# Mutating a minibinder against an archaeal DUF4443 protein

The starting design was a 93-residue minibinder, modelled against a DUF4443 domain-containing protein from a Candidatus Bathyarchaeota archaeon. All structures here are computed, and every gain, loss or lack of change in binding is an estimate rather than a measurement.

Target sequence: MESGLEPLRILEKVSVEVAPGRRLTYGVVHVLKALELIGSRVGVGRQQLARELNIGEGSARTLIKRLREEGLIVVERGGMRLTERGRKLLAYFMDSMRSMRVPPTPSTVSERNHAVLVRGAAHLIRFGVEQRDAALLAGARGATTLIYDGERFHIPGLERGPEPELSRLLLEGLRPEAGDVIIIGSAEEDWAAEMGAKAAALELLRRMTPPQAP

Starting binder: EEIIEGKNGRIIIEKKEGFYRLDINLIPEDDPSKERRITIELDIDDGKSRSDPDDSLSLYRKLKESVGDDYPDAYALLNAAQNQILILMRRDQ

Predicted complex (target, then binder):
């Protein structure tokens, strides 16, 4: 079984919809954020997780139950922690989808901006529309897609790239290599910008790993 | 008036009373004689973005009906223009 496909399937399995036409209040980005929070802090409990993910207590309980069932976390008196399997899963995404906040620049699209690097995805980018659509569906106001060729960033189909200041911030913060893609999700609030950018990045990562037949 | 230059065309963004007008001029690199011009008008709605997914998909669908897959850079230009409109709306606050 391919290891690259397995990590994304694990996130999706935890985020399975409740019923046809009904949506959980959380999706794959919330699952990833939960792992990040539990892995980076001591004593994360259900209330803190619900607050940090902007989901209800009931949804947080379901998320925790599913994370436990997948062997990704353990629940202890002092809170939750990642298992070895959980740490490996988080490390895969931290390496495959590095991210940072982007402070305002003259070319940033909204008040809050969140950039996510997706390794080796340049060959899948056509127009940037698919990435924008995914970000909008996740709650962002807009998204900007950048391709790094090893020397400069390019905006698909345009003659210009981002201004030098934004380019420098992205180079220093994300350290892209030739063939990498950066998706900048933009919104009036940090949460929406991050959700949009990461949703688009996860969808792009899925396209890099062909789906297996059922 | 803002101008976004693409590899195979350009888009001119003009703010009008109540809407933005997007004039897309598509000039294929391999056959400049197939130049195409398209006008799209986007309502200015109380300063809020036109980023509603249904509205965005409708615009790309309309563009596809007009030019199909013969002018792929048109979609990149429209995407960039929508981002530029958001920037312009922030500056006008």
């Amino acid at each position: 079984m391919e290891s690259g496909l397995e990590p994304l399937r694990i996130l999706e399995k935890v985020s399975v919809e409740v019923a046809p036409g009904r949506r959980l209040t959380y999706g794959v980005v919330h699952v990833l954020k939960a792992l990040e929070l539990i892995g980076s802090r001591v004593g994360v409990g259900r209330q803190q997780l619900a607050r940090e993910l902007n989901i209800g207590e009931g949804s947080a309980r379901t998320l925790i139950k599913r994370l436990r069932e997948e062997g990704l976390i353990v629940v202890e008196r002092g809170g939750m922690r990642l298992t070895e399997r959980g740490r490996k899963l988080l490390a895969y995404f931290m390496d495959s989808m590095r991210s940072m906040r982007v402070p305002p620049t003259p070319s940033t699209v909204s008040e809050r901006n969140h950039a996510v690097l997706v390794r080796g995805a340049a060959h899948l980018i056509r127009f940037g529309v698919e990435q924008r659509d995914a970000a909008l569906l996740a709650g962002a106001r807009g998204a900007t897609t950048l391709i790094y060729d090893g020397e400069r960033f390019h905006i698909p189909g345009l003659e210009r790239g981002p201004e030098p200041e934004l380019s420098r911030l992205l180079l220093e913060g994300l350290r892209p290599e030739a063939g990498d893609v950066i998706i900048i999700g933009s919104a009036e609030e940090d949460w929406a910008a991050e959700m949009g950018a990461k949703a688009a990045a996860l969808e792009l990562l899925r396209r890099m790993t062909p789906p297996q037949a059922p | 008036e803002e101008i976004i230059e693409g590899k195979n065309g350009r888009i001119i963004i003009e703010k009008k009373e109540g809407f933005y007008r997007l004039d897309i001029n598509l000039i294929p690199e391999d056959d400049p004689s197939k130049e195409r011009r398209i006008t799209i008008e986007l309502d200015i709605d109380d300063g809020k973005s036109r980023s509603d997914p249904d509205d965005s998909l409708s615009l790309y669908r309309k563009l596809k009906e007009s030019v199909g897959d013969d002018y792929p850079d048109a979609y990149a230009l429209l995407n960039a223009a929508q981002n530029q409109i958001l920037i312009l709306m922030r500056r006008d606050q």

The binder's second helix supplied most of the interface. At one end, its P72, Y75 and A76 gathered around target F127. In the middle, binder N79 hydrogen-bonded to the backbone of target G128, and binder N83 to target R132 and the backbone of A143. At the far end, binder L86, I87 and R90 lay along the target loop from S107 to S110.

On one flank, the binder's first strand and the following loop made backbone hydrogen bonds with target G157 and E159. On the other, its first helix set P53 against target L136 and L137, and Y60 against target V129.

Each variant was built on and compared with the reference, meaning the best design up to that point.

## D73N

When D73N was introduced into the starting design, predicted binding declined sharply. In the second helix, binder D73 had only grazed target G157, and the asparagine made similarly faint contact with target F127. These contacts do not explain so large a loss, although the mutation did remove a negative charge. The starting design remained the reference.

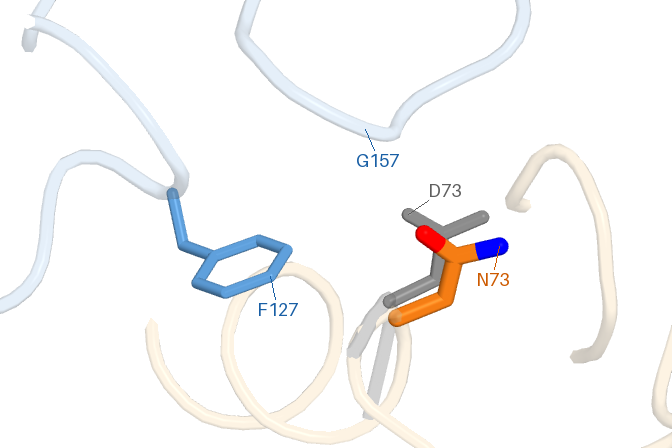
Binder D73N beside target F127 and G157, with the old side chain in gray, the new one in orange and target residues in blue. Throughout, dashed lines are the polar contacts of just the one model drawn; a bond that most other predictions lack is treated as absent in the text.

## A80N

Bearing A80N, the binder was predicted to bind more strongly. The alanine, midway along the second helix, had rested against target L158. Asparagine kept that contact and added a hydrogen bond to the backbone of target P156. Its amide can donate to a backbone carbonyl, which a methyl group cannot do, and this probably accounts for the gain. The variant became the reference.

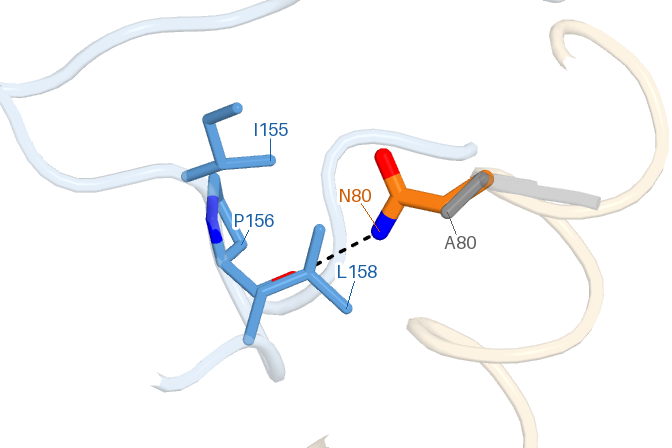
Binder A80N with target I155, P156 and L158.

## S51T/P72D/N83D

The binder with S51T/P72D/N83D was expected to bind far less avidly than the reference. Binder S51, in a loop, had hydrogen-bonded to the backbone of target R141, and binder P72 had lain against target F127. Binder N83 had formed hydrogen bonds with target R132, T144 and the backbone of A143. The variant could not be placed reliably on the target, so its new contacts were unknown and no single mutation could be blamed. It was discarded.

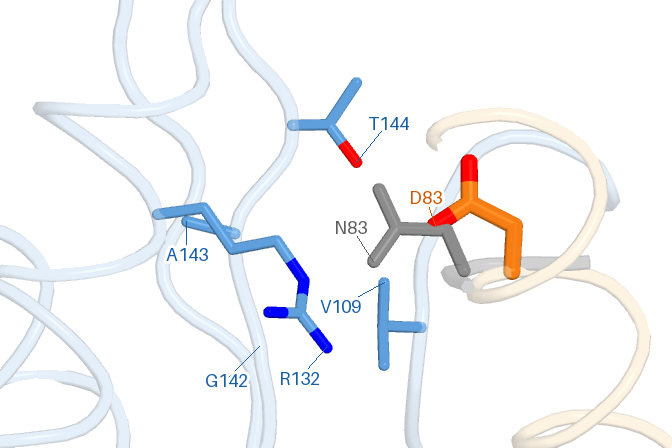
Binder N83D with target V109, R132, G142, A143 and T144.

## I4L

The modelled interface after I4L was plausibly more stable. In the first strand, isoleucine had pressed against target L158, whereas leucine only brushed it. Elsewhere, binder I87 gained contact with target V109. Moving the side chain's branch away from the backbone may have let the binder settle differently, but the local contacts do not explain the improvement. The reference now carried I4L/A80N.

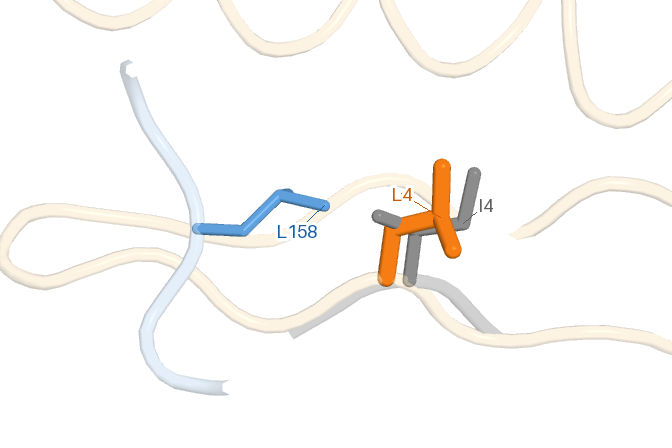
Binder I4L next to target L158.

## Q82L

With Q82L made, the binder was predicted to bind about equally well. In the second helix, binder Q82 had both leaned on target R132 and hydrogen-bonded to it. Leucine could not form the bond but stayed against the arginine, whose side chain has a sizeable nonpolar stretch. That hydrogen bond therefore seemed dispensable, perhaps because binder S56 and N83 also bonded to this arginine. The reference was unchanged.

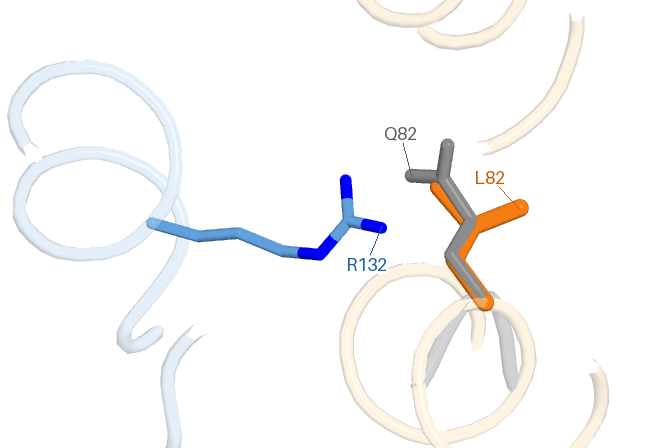
Binder Q82L next to target R132.

## S51T/S56V/P72D

When S51T/S56V/P72D entered the reference, computed binding fell steeply. Binder S56, in the first helix, had hydrogen-bonded to target R132, and neither the valine replacing it nor the new T51 kept a consistent hold on the target. Binder N83 also lost its bond to that arginine. Binder D72 stayed against target F127 and formed a salt bridge with target R126. The new charge pair apparently could not offset the lost hydrogen bonds, though the mutations' separate effects were unresolved. None was kept.

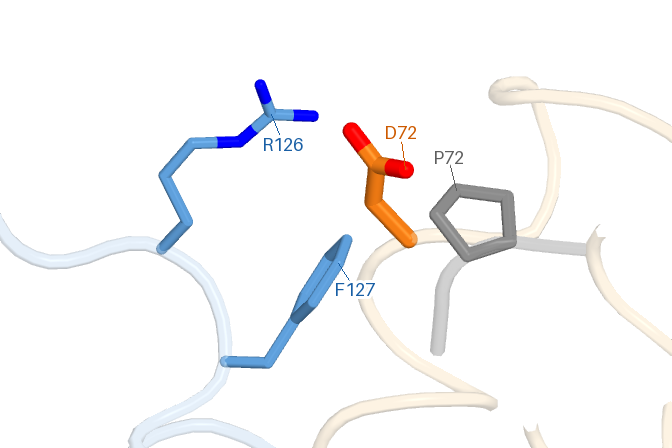
Binder P72D with target R126 and F127.

## S51T/S56V/N83D

Bearing S51T/S56V/N83D, the binder was predicted to bind much less strongly. Binder T51 only skimmed target R141, without the serine's bond to its backbone, and binder V56 again had no lasting contact. Binder D83 formed a salt bridge with target R132 but lacked the asparagine's bond to the backbone of target A143. The combined loss of hydrogen bonds was a likely cause, and the reference stood.

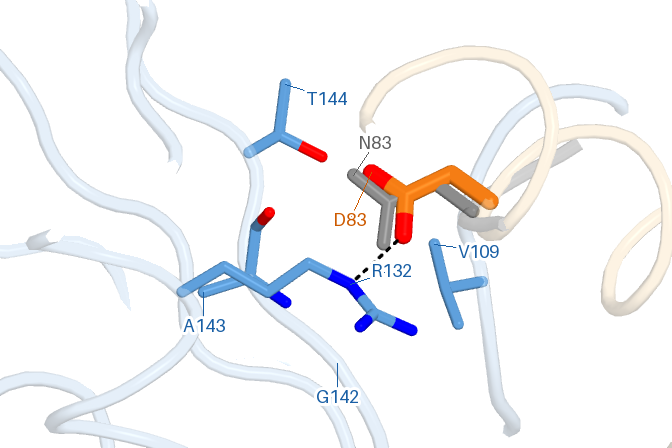
Binder N83D, from the triple variant, among target V109, R132, G142, A143 and T144.

## N83D

The binder with N83D alone was expected to bind less avidly than the reference. Aspartate stayed against target V109 and turned the hydrogen bond with target R132 into a salt bridge, but the bond to the backbone of target A143 disappeared. A carboxylate cannot donate a hydrogen bond as an amide can, and it is costly to bury, so the charge pair was probably a poor trade.

Contacts shifted elsewhere too: binder A76 reached target P156, for example, while binder P72 left target F127 and binder L86 left target R141. The decline was smaller than with S51T/S56V/N83D, suggesting that the other two mutations together had added harm there. Asparagine was retained.

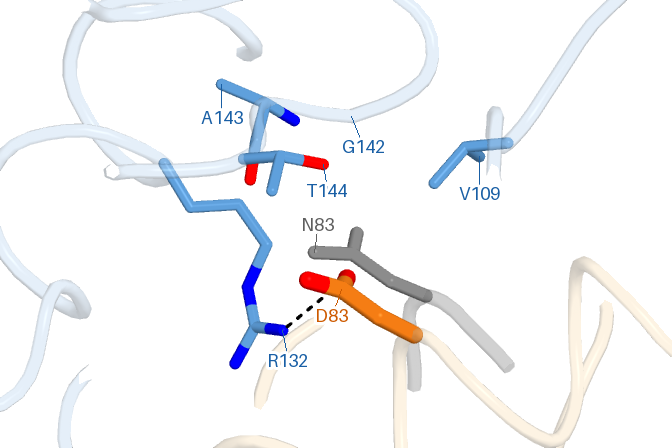
The single binder mutation N83D with target V109, R132, G142, A143 and T144.

## P72L/N83D/R91F

The modelled interface after P72L/N83D/R91F was plausibly far less stable. Besides altering the contact with target F127 and the polar site at target R132, this variant replaced binder R91, which had hydrogen-bonded to the backbone of target P106 from the second helix. No dependable binding arrangement emerged. N83D had been unfavorable alone and may have contributed, but the other two mutations could not be judged individually. All were dropped.

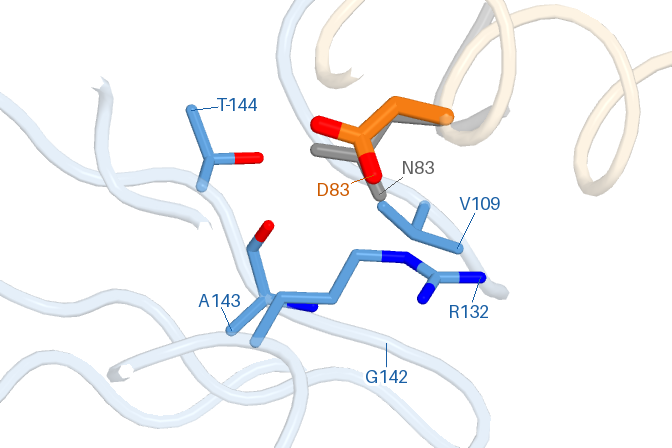
Binder N83D, from the P72L/N83D/R91F variant, near target V109, R132, G142, A143 and T144.

## L4G

With L4G made, the binder was predicted to bind far worse. The leucine's light contact with target L158 vanished, and binder E5 and K7 both lost their backbone hydrogen bonds to target E159. Glycine is flexible and generally a poor strand former, so it may have loosened this edge of the binder. Binder L57 gained contact with target D133 and binder R90 a salt bridge with target E111, apparently too little to compensate. Leucine stayed.

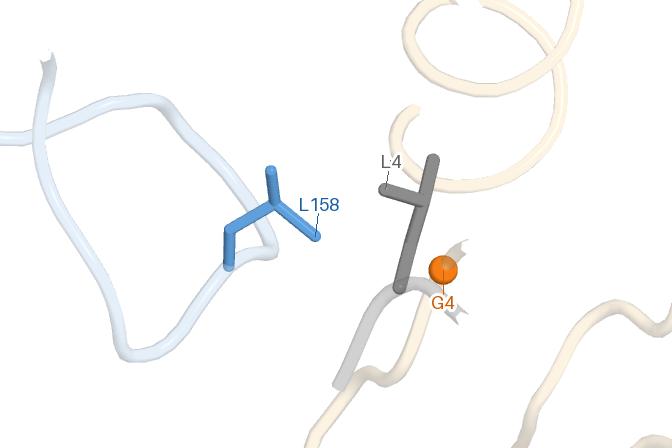
Binder L4G next to target L158.

## L77K

When L77K was introduced, predicted binding declined. In the second helix, binder L77 had sat at the fringe of target G157 and L158, and lysine kept only the faint contact with G157. A charged side chain may suit this largely nonpolar spot poorly, or the leucine may have supported the binder's own fold. The mutation was not kept.

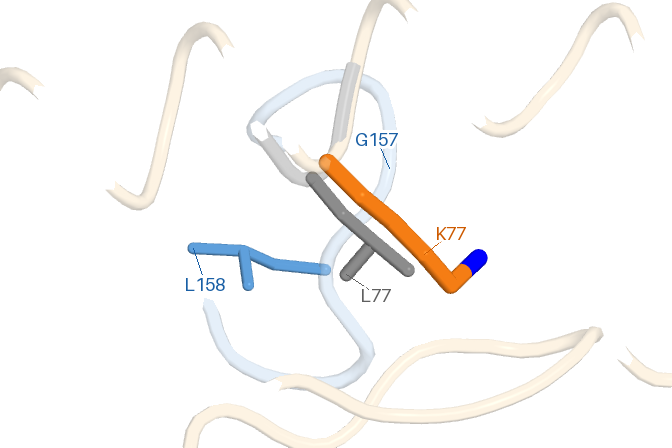
Binder L77K with target G157 and L158.

## G6K

Bearing G6K, the binder was expected to bind much more weakly. Binder G6 had lain in light contact with target G157, L158 and E159, between the two binder residues that bonded to E159 through their backbones. The lysine variant had no trustworthy placement on the target. A long side chain may have crowded this close approach, or the strand's end may have needed glycine's unusual backbone angles. The reference kept its glycine.

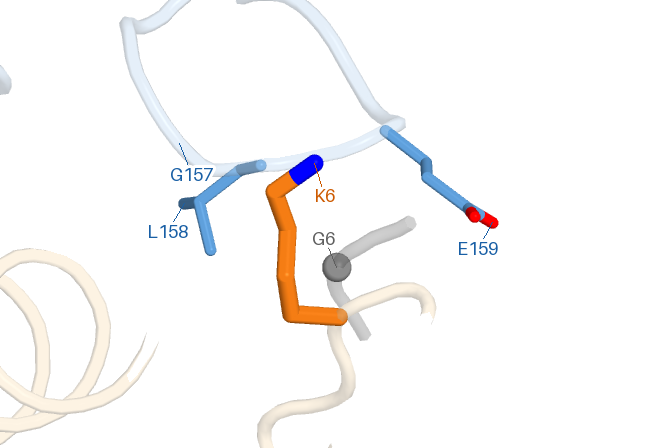
Binder G6K with target G157, L158 and E159.

## E5K/L77N/R91Y

The binder with E5K/L77N/R91Y was predicted to bind far less avidly than the reference. The mutations reversed the charge of binder E5, which had paired backbone to backbone with target E159, made position 77 polar, and removed the arginine that had bonded to target P106. The modelled complex was too uncertain to show new contacts or to separate these effects. The variant was set aside.

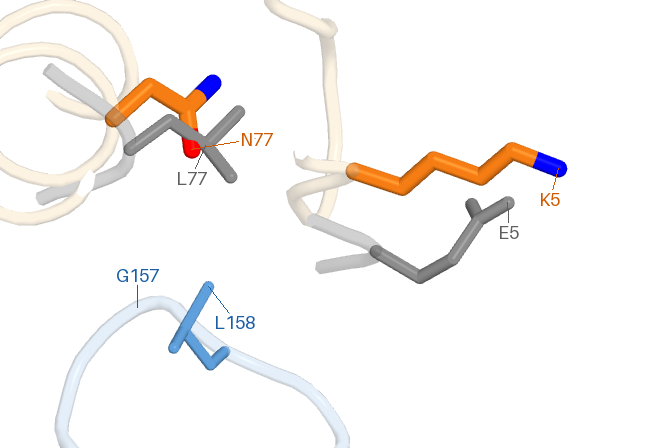
Binder E5K and L77N near target G157 and L158.

## E5L/S51T/P72E

The computed interface after E5L/S51T/P72E was plausibly much less stable. The original residues had met target E159, R141 and F127, respectively, so three separate patches were altered at once. Leucine could in principle have kept the backbone bond at position 5, but the variant found no well-defined position on the target, leaving the cause unclear. The reference did not change.

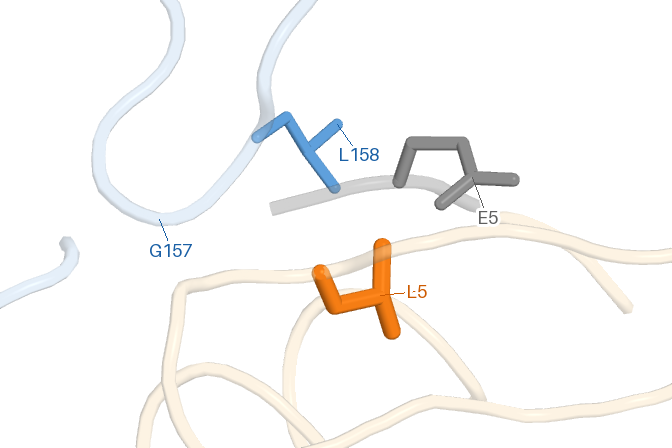
Binder E5L near target G157 and L158.

## L4F

With L4F made, the binder was predicted to bind far worse, even though phenylalanine lay more fully against target L158 than leucine had. As with isoleucine, closer contact here did not bring better predicted binding. Taken with L4G, this suggested that position 4 favored a medium-sized aliphatic side chain, perhaps to seat the first strand, though the contacts alone do not explain the loss. Leucine was retained.

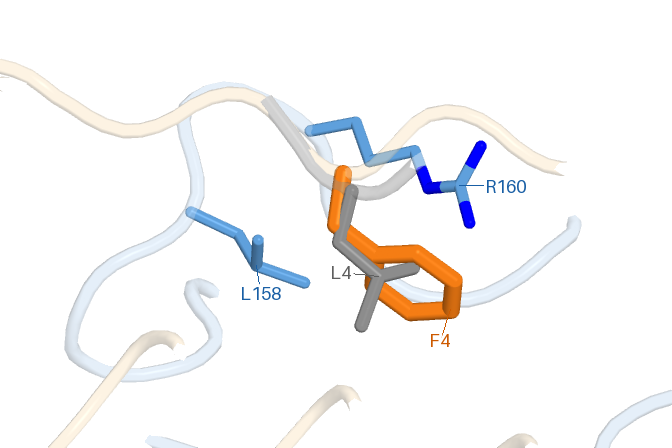
Binder L4F with target L158 and R160.

## S51T/P53L/Q82L

When S51T/P53L/Q82L was introduced into the reference, predicted binding improved. In the first helix, binder L53 kept the proline's contacts with target L136 and L137 and extended them to D133. Binder T51 gave up the serine's contacts with target R141, and its backbone hydrogen-bonded to target R132. Binder L82 stayed against that arginine. Elsewhere, binder N79 regained its bond to the backbone of target G128, and binder I87 its contact with target T108.

Fuller coverage of the target's nonpolar helix face is a plausible reason for the gain. However, Q82L had been neutral alone, and neither P53L nor S51T was tested singly, so the credit belongs to the combination. Its success also showed that S51T, previously seen only in much poorer variants, could be accommodated. This variant became the reference.

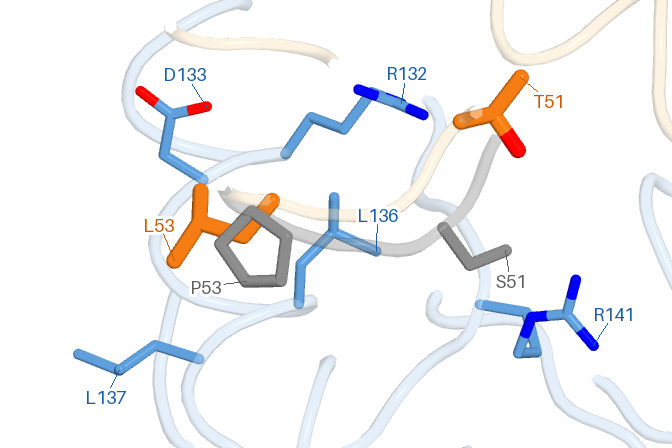
Binder P53L and S51T with target R132, D133, L136, L137 and R141.

## The final design

The best design carried I4L/S51T/P53L/A80N/Q82L. It was predicted to bind far better than the starting design, and its interface was modelled with confidence.

Final binder: EEILEGKNGRIIIEKKEGFYRLDINLIPEDDPSKERRITIELDIDDGKSRTDLDDSLSLYRKLKESVGDDYPDAYALLNNALNQILILMRRDQ

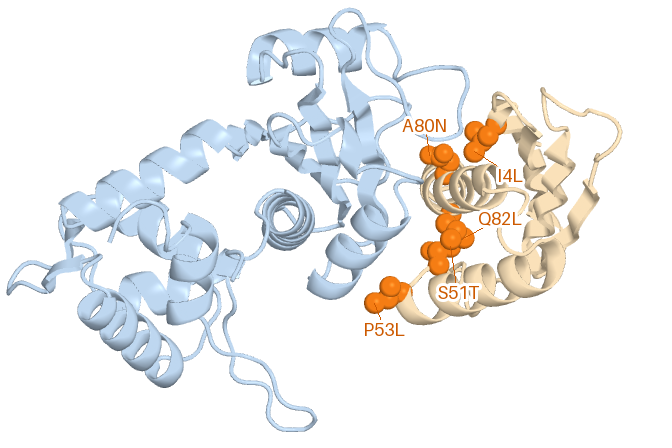
The whole final complex, with the target in pale blue, the binder in pale orange and side chains that differ from the start as orange spheres.

## What this target wants from a binder

The predictions favor neutral polar side chains at the center of the interface. Binder N79, N80 and N83 bonded to the backbones of target G128, P156 and A143, respectively. Target R132 was a hub, bonding to binder S56, N83 and the backbone of T51, while position 82 could lean on it with either glutamine or leucine.

Around that center, the favored design had nonpolar and aromatic contacts: binder L53 on target L136 and L137, Y60 on target V129, P72, Y75 and A76 on target F127, and L86 and I87 on target V109. At the edges, the predictions favor leucine at binder position 4, glycine at 6, and preserved backbone bonds from binder positions 5 and 7 to target E159.

They disfavor glycine or phenylalanine at binder position 4, lysine at 6 or 77, asparagine at 73 and aspartate at 83. Replacements at binder positions 5, 56, 72 and 91 appeared only in poor combinations, so the case against them is weaker. A new salt bridge did not rescue predicted binding in any variant that also lost hydrogen bonds to the target's backbone.